The starting design was a 125-residue nanobody set against the THUMP domain of the tRNA sulfurtransferase from Pseudomonas syringae pv. tomato.

Target sequence: QGIRDRLSCMPGIANFLQVAEYPLGDMDDVVAKCKLHYADLLPGTMFSVRCKRAGRHDFSSMDVEKYVGSQLRMQCGAAGIELKKPDLVVRMEIRDQRLFVVHDQ

Starting nanobody: DVQLVESGGGSVQAGGSLRLSCAASGKEPKIKTMGWFRQAPGKEREGVAAGLLGFDITYYADSVKGRFTVSLDNAENTVYLQMNSLKPEDTALYYCAAVGKNPLFMLSPSSYDYWGQGTQVTVSS

The two are predicted to dock like this:
Amino acid sequence: QGIRDRLSCMPGIANFLQVAEYPLGDMDDVVAKCKLHYADLLPGTMFSVRCKRAGRHDFSSMDVEKYVGSQLRMQCGAAGIELKKPDLVVRMEIRDQRLFVVHDQ
Amino acid sequence: DVQLVESGGGSVQAGGSLRLSCAASGKEPKIKTMGWFRQAPGKEREGVAAGLLGFDITYYADSVKGRFTVSLDNAENTVYLQMNSLKPEDTALYYCAAVGKNPLFMLSPSSYDYWGQGTQVTVSS
Repeated sequence: QGIRDRLSCMPGIANFLQVAEYPLGDMDDVVAKCKLHYADLLPGTMFSVRCKRAGRHDFSSMDVEKYVGSQLRMQCGAAGIELKKPDLVVRMEIRDQRLFVVHDQ
Repeated sequence: DVQLVESGGGSVQAGGSLRLSCAASGKEPKIKTMGWFRQAPGKEREGVAAGLLGFDITYYADSVKGRFTVSLDNAENTVYLQMNSLKPEDTALYYCAAVGKNPLFMLSPSSYDYWGQGTQVTVSS
């Protein structure tokens, strides 16, 4: 079970992104991987989950976002889900059979 | 160990309706996801509809969306499939499937560990 952290600068943005790459597992594995990067940040927050997808999948980004959001709220002590102006956005990308947990640092 | 029992199959004319049910029995593992698959003669088994027990997430194959409804009874570990507006191409052996995890690929047969014996659905034109 490997983790790969990479720093990158997106075009037009001066901020760096940390990206950790994993094999894509089930929904609870996705929650576990998000916790590795976000659990310490979530207590007391109003947050949202954003999942981008590339490739062909038999699931929707919204279903992943709803499930992961519900589990992180319960497991990590967040104050609630906020979609409009969250304190924190838990970001991930799923490309084919790979999961990328993205963190703005 | 988990055993699955399907019921509700039968013959119906095109445009008709059928309701399938499947109950999971056994103590371990705790079932978290159940779904329906179907296989017509000479074809591969394909996912029809599935959902998570205890969480309001369901998913449907495009070919049945709007006509079929999957529902789950978390207390009874039971999944149902309401099939409306049936077409001859819906004719198949319908299988109930279950697994002790919450797969992302709910309509993939490889996501499931437990399978029923199947119940025949025949739709005549």

All structures and binding effects described here were computed, not measured. Residues are numbered sequentially along each chain, without an antibody numbering scheme.

The binder sat on the target through CDR2 and CDR3. In CDR2, L52, F55 and I57 gathered around the target's helical Y67, while Y59 lay against target loop residues D58 and F59. In CDR3, N102 paired its backbone with that of target M27 and hydrogen-bonded to D28 and Y67. Binder L104 nestled among target L24, D26, M27 and F59, and binder F105 rested on L24, H57, F59 and Q97. This design was the first running best.

## Variant 1: position 108

With S to R at position 108, the binder's predicted affinity fell. This CDR3 serine had made no lasting contact with the target. The arginine variant could not be placed reliably, leaving the decline unexplained, and the starting design stayed.

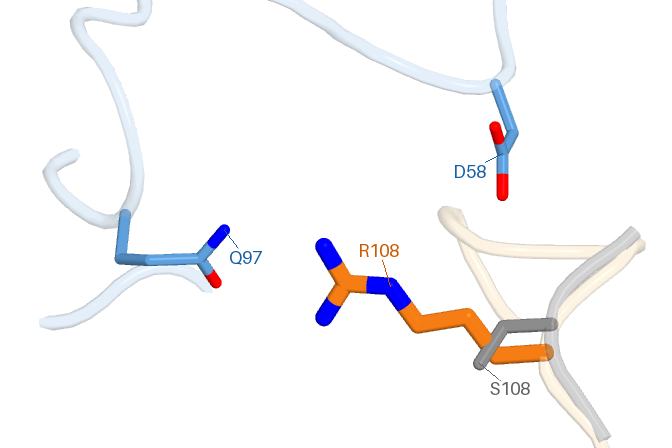
S to R at position 108 near target D58 and Q97, with the old side chain gray, the new one orange and target residues blue. The close-ups each come from a single predicted structure, whose polar contacts are dashed; the text counts only contacts that most of the models share.

## Variant 2: positions 101 and 108

Pairing K to R at position 101 with S to R at position 108 improved predicted binding, and both were carried forward. R101, like the lysine, only grazed target D26. R108 brushed D58 and Q97, and binder F105 gained contact with D58. Arginine suits such acidic neighbours, and comparison with variant 1 showed that R101 made the difference when R108 was present, though these faint contacts did not reveal how.

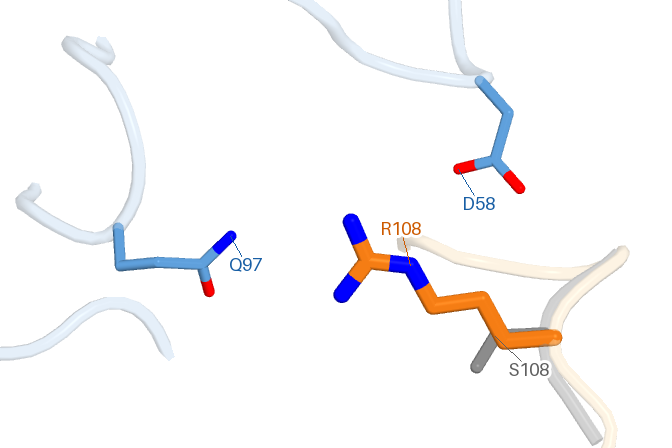
S to R at position 108, with target D58 and Q97.

## Variant 3: positions 105 and 106

With F to N at position 105 and M to L at position 106, the modelled grip was tighter than before, and this became the running best. N105 gave up most of the phenylalanine's broad contact, keeping target F59 and hydrogen-bonding to the backbone of D58. Where the methionine had skimmed D58, L106 paired with it backbone to backbone, and binder L107 settled against it too. This target loop seemed to reward hydrogen bonding, although neither replacement could be credited alone.

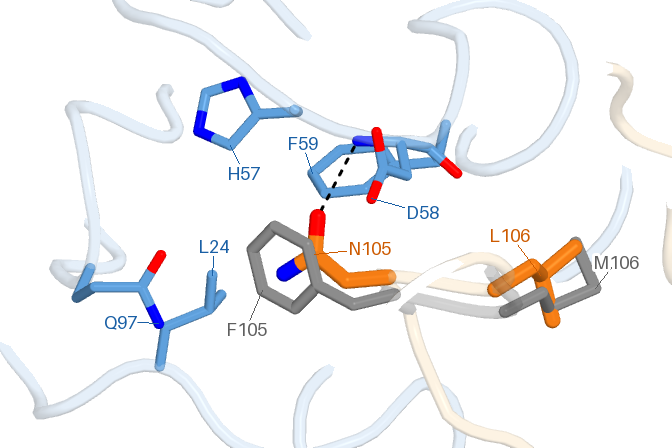
F to N at position 105 and M to L at position 106, with target L24, H57, D58, F59 and Q97.

## Variant 4: positions 57 and 104

Upon I to L at position 57 and L to R at position 104, the complex was predicted to form far less readily, and both were discarded. Binder I57 had touched target D63 and Y67, and L104 had occupied the largely nonpolar patch around L24, M27 and F59. No dependable structure emerged. A long, charged arginine probably suited that patch poorly, but the reshaped side chain at 57 may have contributed.

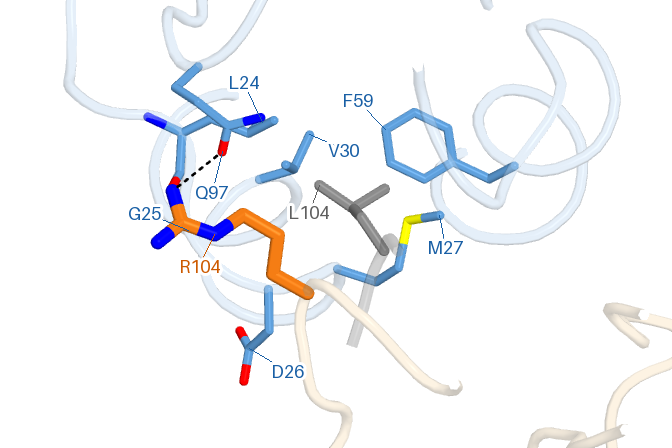
L to R at position 104, with target residues including L24, D26, M27 and F59.

## Variant 5: position 107

In the presence of L to Y at position 107, predicted binding was greatly diminished, so leucine stayed. It had leaned on target D58, whereas the tyrosine variant had no well-defined placement. A rigid aromatic ring may have been hard to accommodate there.

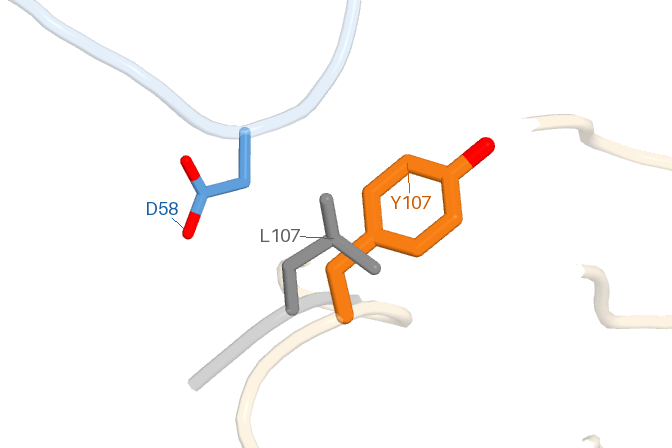
L to Y at position 107, with target D58.

## Variant 6: positions 106 and 108

With L to P at position 106 and R to I at position 108, predicted affinity fell sharply, and neither was kept. In the running best, L106 held target D58 through its backbone, and R108 now formed a salt bridge with it. The variant's position was uncertain, but either replacement could have hurt: proline constrains the backbone and lacks an amide hydrogen, and isoleucine has no charge.

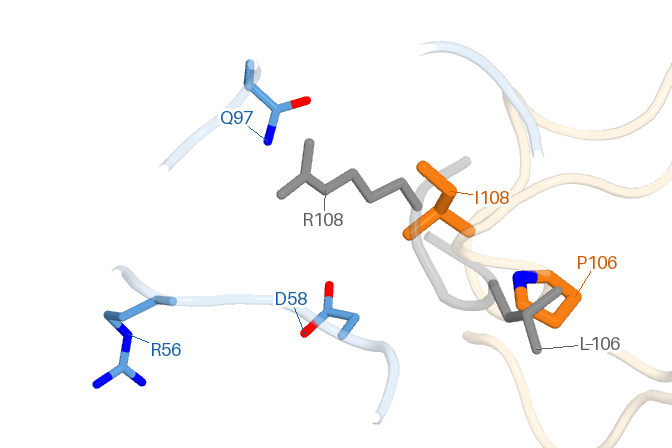
L to P at position 106 and R to I at position 108, with target R56, D58 and Q97.

## Variant 7: positions 55 and 107

F to V at position 55, together with L to N at position 107, severely impaired predicted binding and was set aside. The smaller V55 still met target Y67 but no longer reached K66 or S70. N107 stayed against D58 and added a hydrogen bond to it. However, binder Y59 left target D58 and F59, and N105 lost its bond to the D58 backbone. The new bond apparently could not offset these losses.

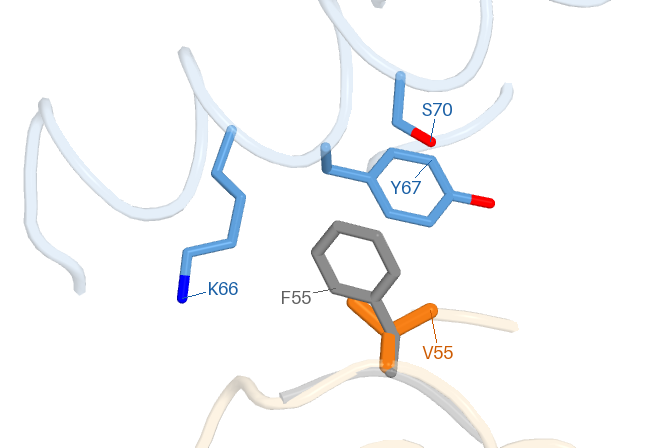
F to V at position 55, with target K66, Y67 and S70.

## Variant 8: position 102

With N to D at position 102, the predicted grip was much looser than before, so asparagine was retained. N102 had lain against target M27, paired with its backbone, and hydrogen-bonded to D28 and Y67. The variant could not be positioned with confidence. Aspartate is similar in size but replaces a hydrogen-bond donor with a negative charge, which target D26 and D28 would probably repel.

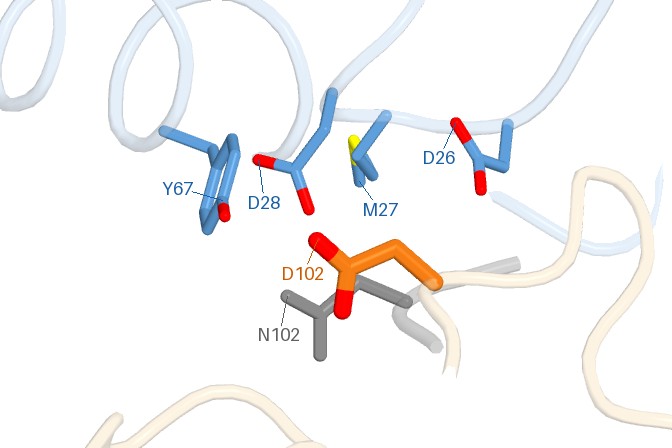
N to D at position 102, laid onto the earlier design's pose, with target D26, M27, D28 and Y67.

## Variant 9: position 108

Upon R to S at position 108, the modelled complex formed far less readily, and arginine stayed. The short serine only grazed target D58, so the salt bridge vanished, and L106 also lost its backbone bond to D58. Arginine had been unfavorable in variant 1, which suggested that its value depended on the CDR3 replacements made since.

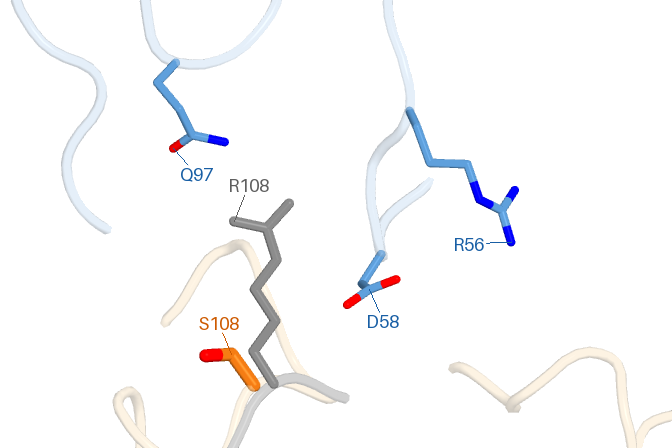
R to S at position 108, with target R56, D58 and Q97.

## Variant 10: position 106

In the presence of L to F at position 106, computed binding appeared much weaker, and the replacement was dropped. No trustworthy arrangement was found. Leucine had bonded to target D58 through its backbone, which phenylalanine could also do, so the ring's bulk may have kept the loop from seating.

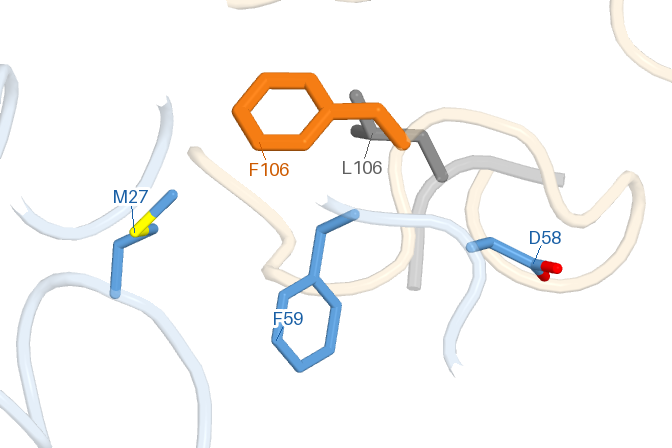
L to F at position 106, with target M27, D58 and F59.

## Variant 11: position 111

With S to N at position 111, predicted affinity rose, giving a new running best. Neither residue at this CDR3 position made sustained contact with the target, and binder N102 even lost its hydrogen bond to target D28. The contacts did not explain the gain.

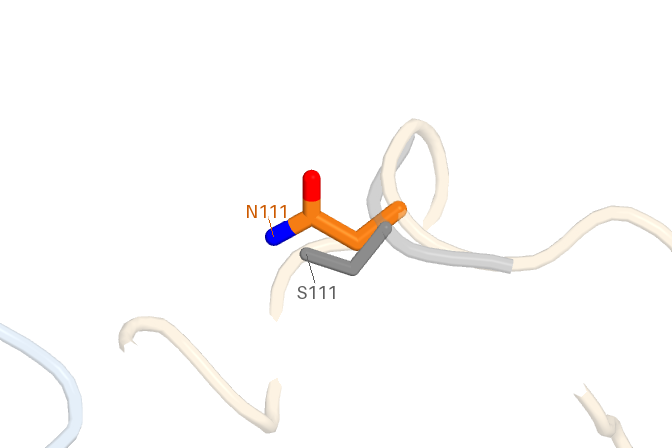
S to N at position 111, with no target residue close enough to be drawn.

## Variant 12: positions 104 and 107

Combining L to V at position 104 with L to R at position 107 greatly impaired predicted binding, and neither was adopted. The leucines had touched the target's nonpolar patch and D58, respectively, but the variant had no reliable placement. Valine may have been too short for the patch, although the arginine's share of the loss was unknown.

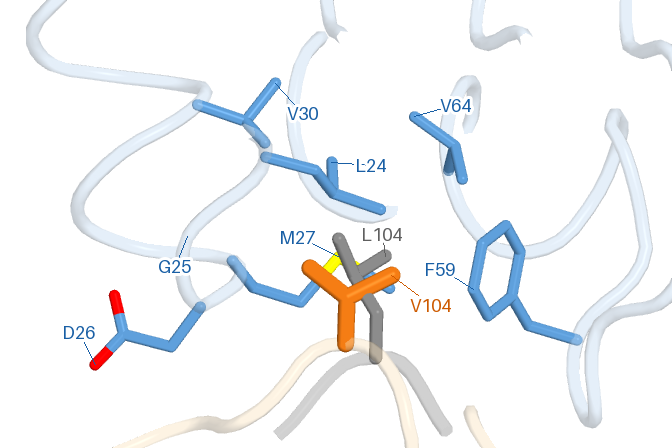
L to V at position 104, with target residues including L24, D26, M27 and F59.

## Variant 13: positions 101 and 104

With R to N at position 101 and L to Q at position 104, the modelled grip was far looser, and the running best stood. The new contacts could not be resolved. Asparagine removed a positive charge at the edge of target D26, and glutamine brought a polar amide to the site lined by L24, M27 and F59. Either could have been costly.

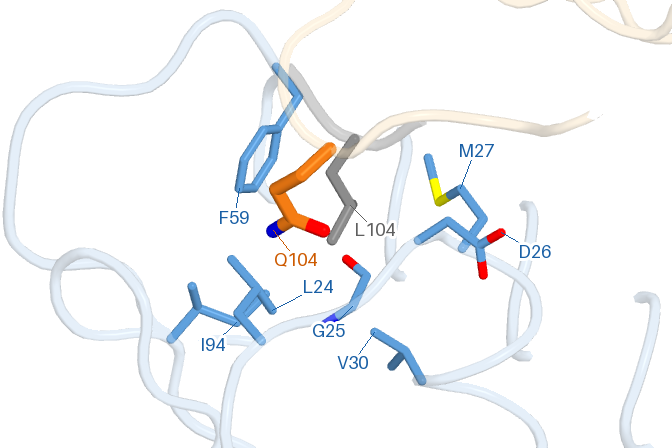
L to Q at position 104, laid onto the earlier design's pose, with target residues including L24, D26, M27 and F59.

## Variant 14: positions 102 and 105

Upon N to P at position 102 and N to R at position 105, the complex was expected to form much less readily, so both asparagines stayed. N102 had hydrogen-bonded to target Y67 and the M27 backbone, and N105 to the D58 backbone. The variant's structure was unreliable, but proline could not reproduce all the bonds at 102, and arginine may have been too long at 105.

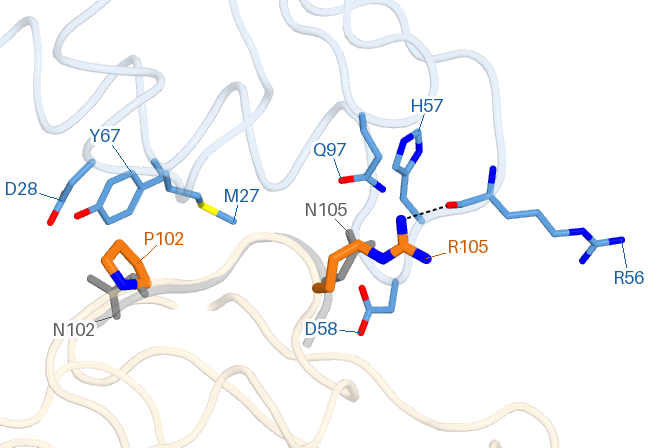
N to P at position 102 and N to R at position 105, with target residues including M27, D28, D58 and Y67.

## Variant 15: positions 57 and 59

In the presence of I to G at position 57 and Y to S at position 59, predicted binding dropped steeply, and both were rejected. Binder I57 had met target D63 and Y67, while Y59 had covered target D58 and F59 and hydrogen-bonded to the H57 backbone. Neither small replacement kept a steady hold. Elsewhere, L106 lost its bond to D58, and L104 and N105 slipped from D26 and F59, respectively. Binder K32 gained a salt bridge to target D28 and N102 a hydrogen bond, but these apparently could not replace the large CDR2 side chains.

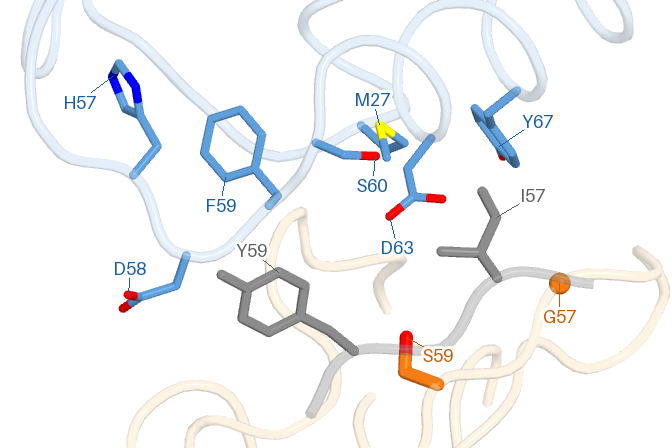
I to G at position 57 and Y to S at position 59, with target residues including H57, D58, F59, D63 and Y67.

## Variant 16: positions 55 and 107

With F to H at position 55 and L to R at position 107, predicted affinity fell, and the running best was unchanged. H55 kept target Y67 but lost K66 and S70. R107 lay against D58 and formed a salt bridge with it, and N102 regained its bond to D28. As in variant 7, however, binder Y59 left target D58 and F59, and N105 lost the D58 backbone, though it now bonded elsewhere on that residue. Extra polar contacts again seemed insufficient compensation.

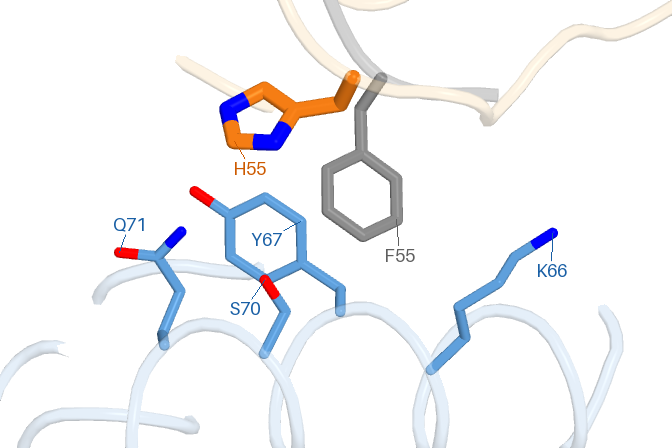
F to H at position 55, with target K66, Y67, S70 and Q71.

## Variant 17: positions 59 and 104

Y to F at position 59, combined with L to V at position 104, strongly impaired predicted binding and was not retained. The variant could not be placed securely. Phenylalanine lacked the hydroxyl that probably bonded to the target's H57 backbone, and valine had less reach into the nonpolar patch. V104 was shared with variant 12, which cast suspicion on it without isolating its effect.

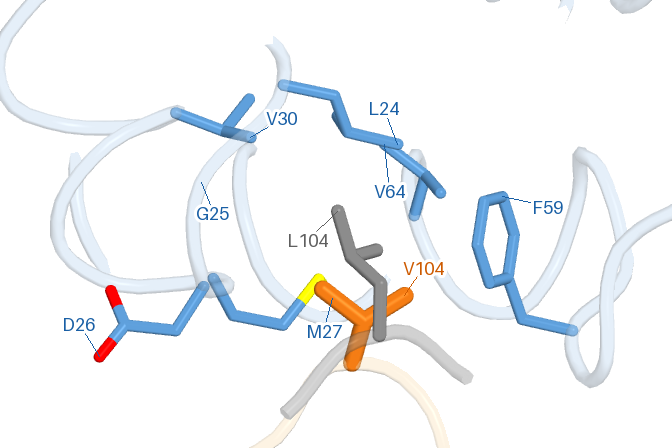
L to V at position 104, with target residues including L24, M27, V30 and F59.

## Variant 18: position 103

With P to L at position 103, the predicted grip was tighter than before, and this became the running best. Leucine, like proline, only skimmed target D26 and M27. Its neighbours changed more: binder R101 formed a salt bridge with D26, while N102 regained its hydrogen bond to D28 and shifted its close contact from M27 to Y67. Removing proline's constraint may have let the loop settle better.

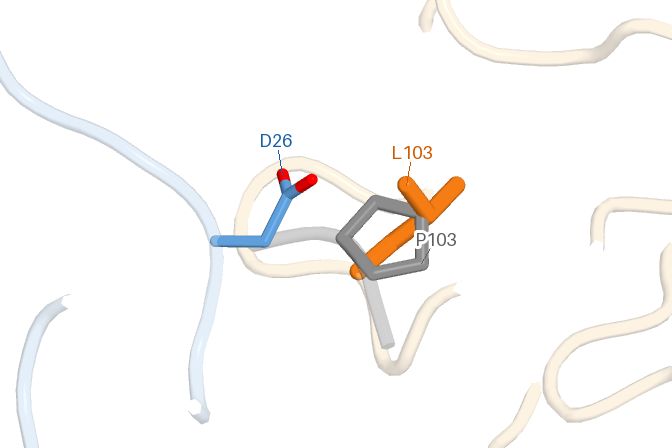
P to L at position 103, with target D26.

## The final design and the target's preferences

Variant 18 was the best design overall, with a confidently modelled interface and far better predicted binding than the start. It differed only in CDR3, carrying R101, L103, N105, L106, R108 and N111.

Final nanobody: DVQLVESGGGSVQAGGSLRLSCAASGKEPKIKTMGWFRQAPGKEREGVAAGLLGFDITYYADSVKGRFTVSLDNAENTVYLQMNSLKPEDTALYYCAAVGRNLLNLLRPSNYDYWGQGTQVTVSS

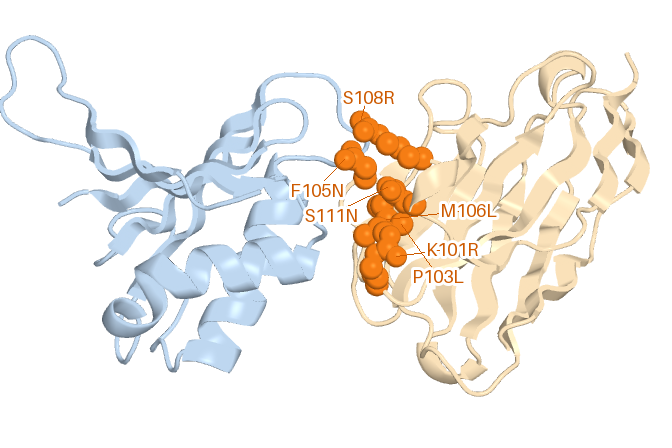
The whole final complex, with the target pale blue, the binder pale orange and side chains differing from the start as orange spheres.

The predictions favored a binder that held the target's D58 loop from several directions. N105 and L106 hydrogen-bonded to its backbone, L107 lay against it, and R108 formed a salt bridge with D58 and bonded to the R56 backbone. Around target D26, M27 and D28, they favored arginine at 101, a neutral asparagine at 102 and leucine over proline at 103. Leucine suited the nonpolar patch at 104, although its alternatives were only tested alongside other replacements. Asparagine at 111 helped for no visible reason.

In CDR2, the favored designs kept the large, hydrophobic L52, F55 and I57 against target Y67, and Y59 against target D58 and F59. The clearest things to avoid were a negative charge at 102, aromatic rings at 106 or 107, and loss of R108 from the remodelled loop. Variants that shrank the CDR2 side chains, or traded established contacts for additional polar bonds to D58, were also predicted to bind less well.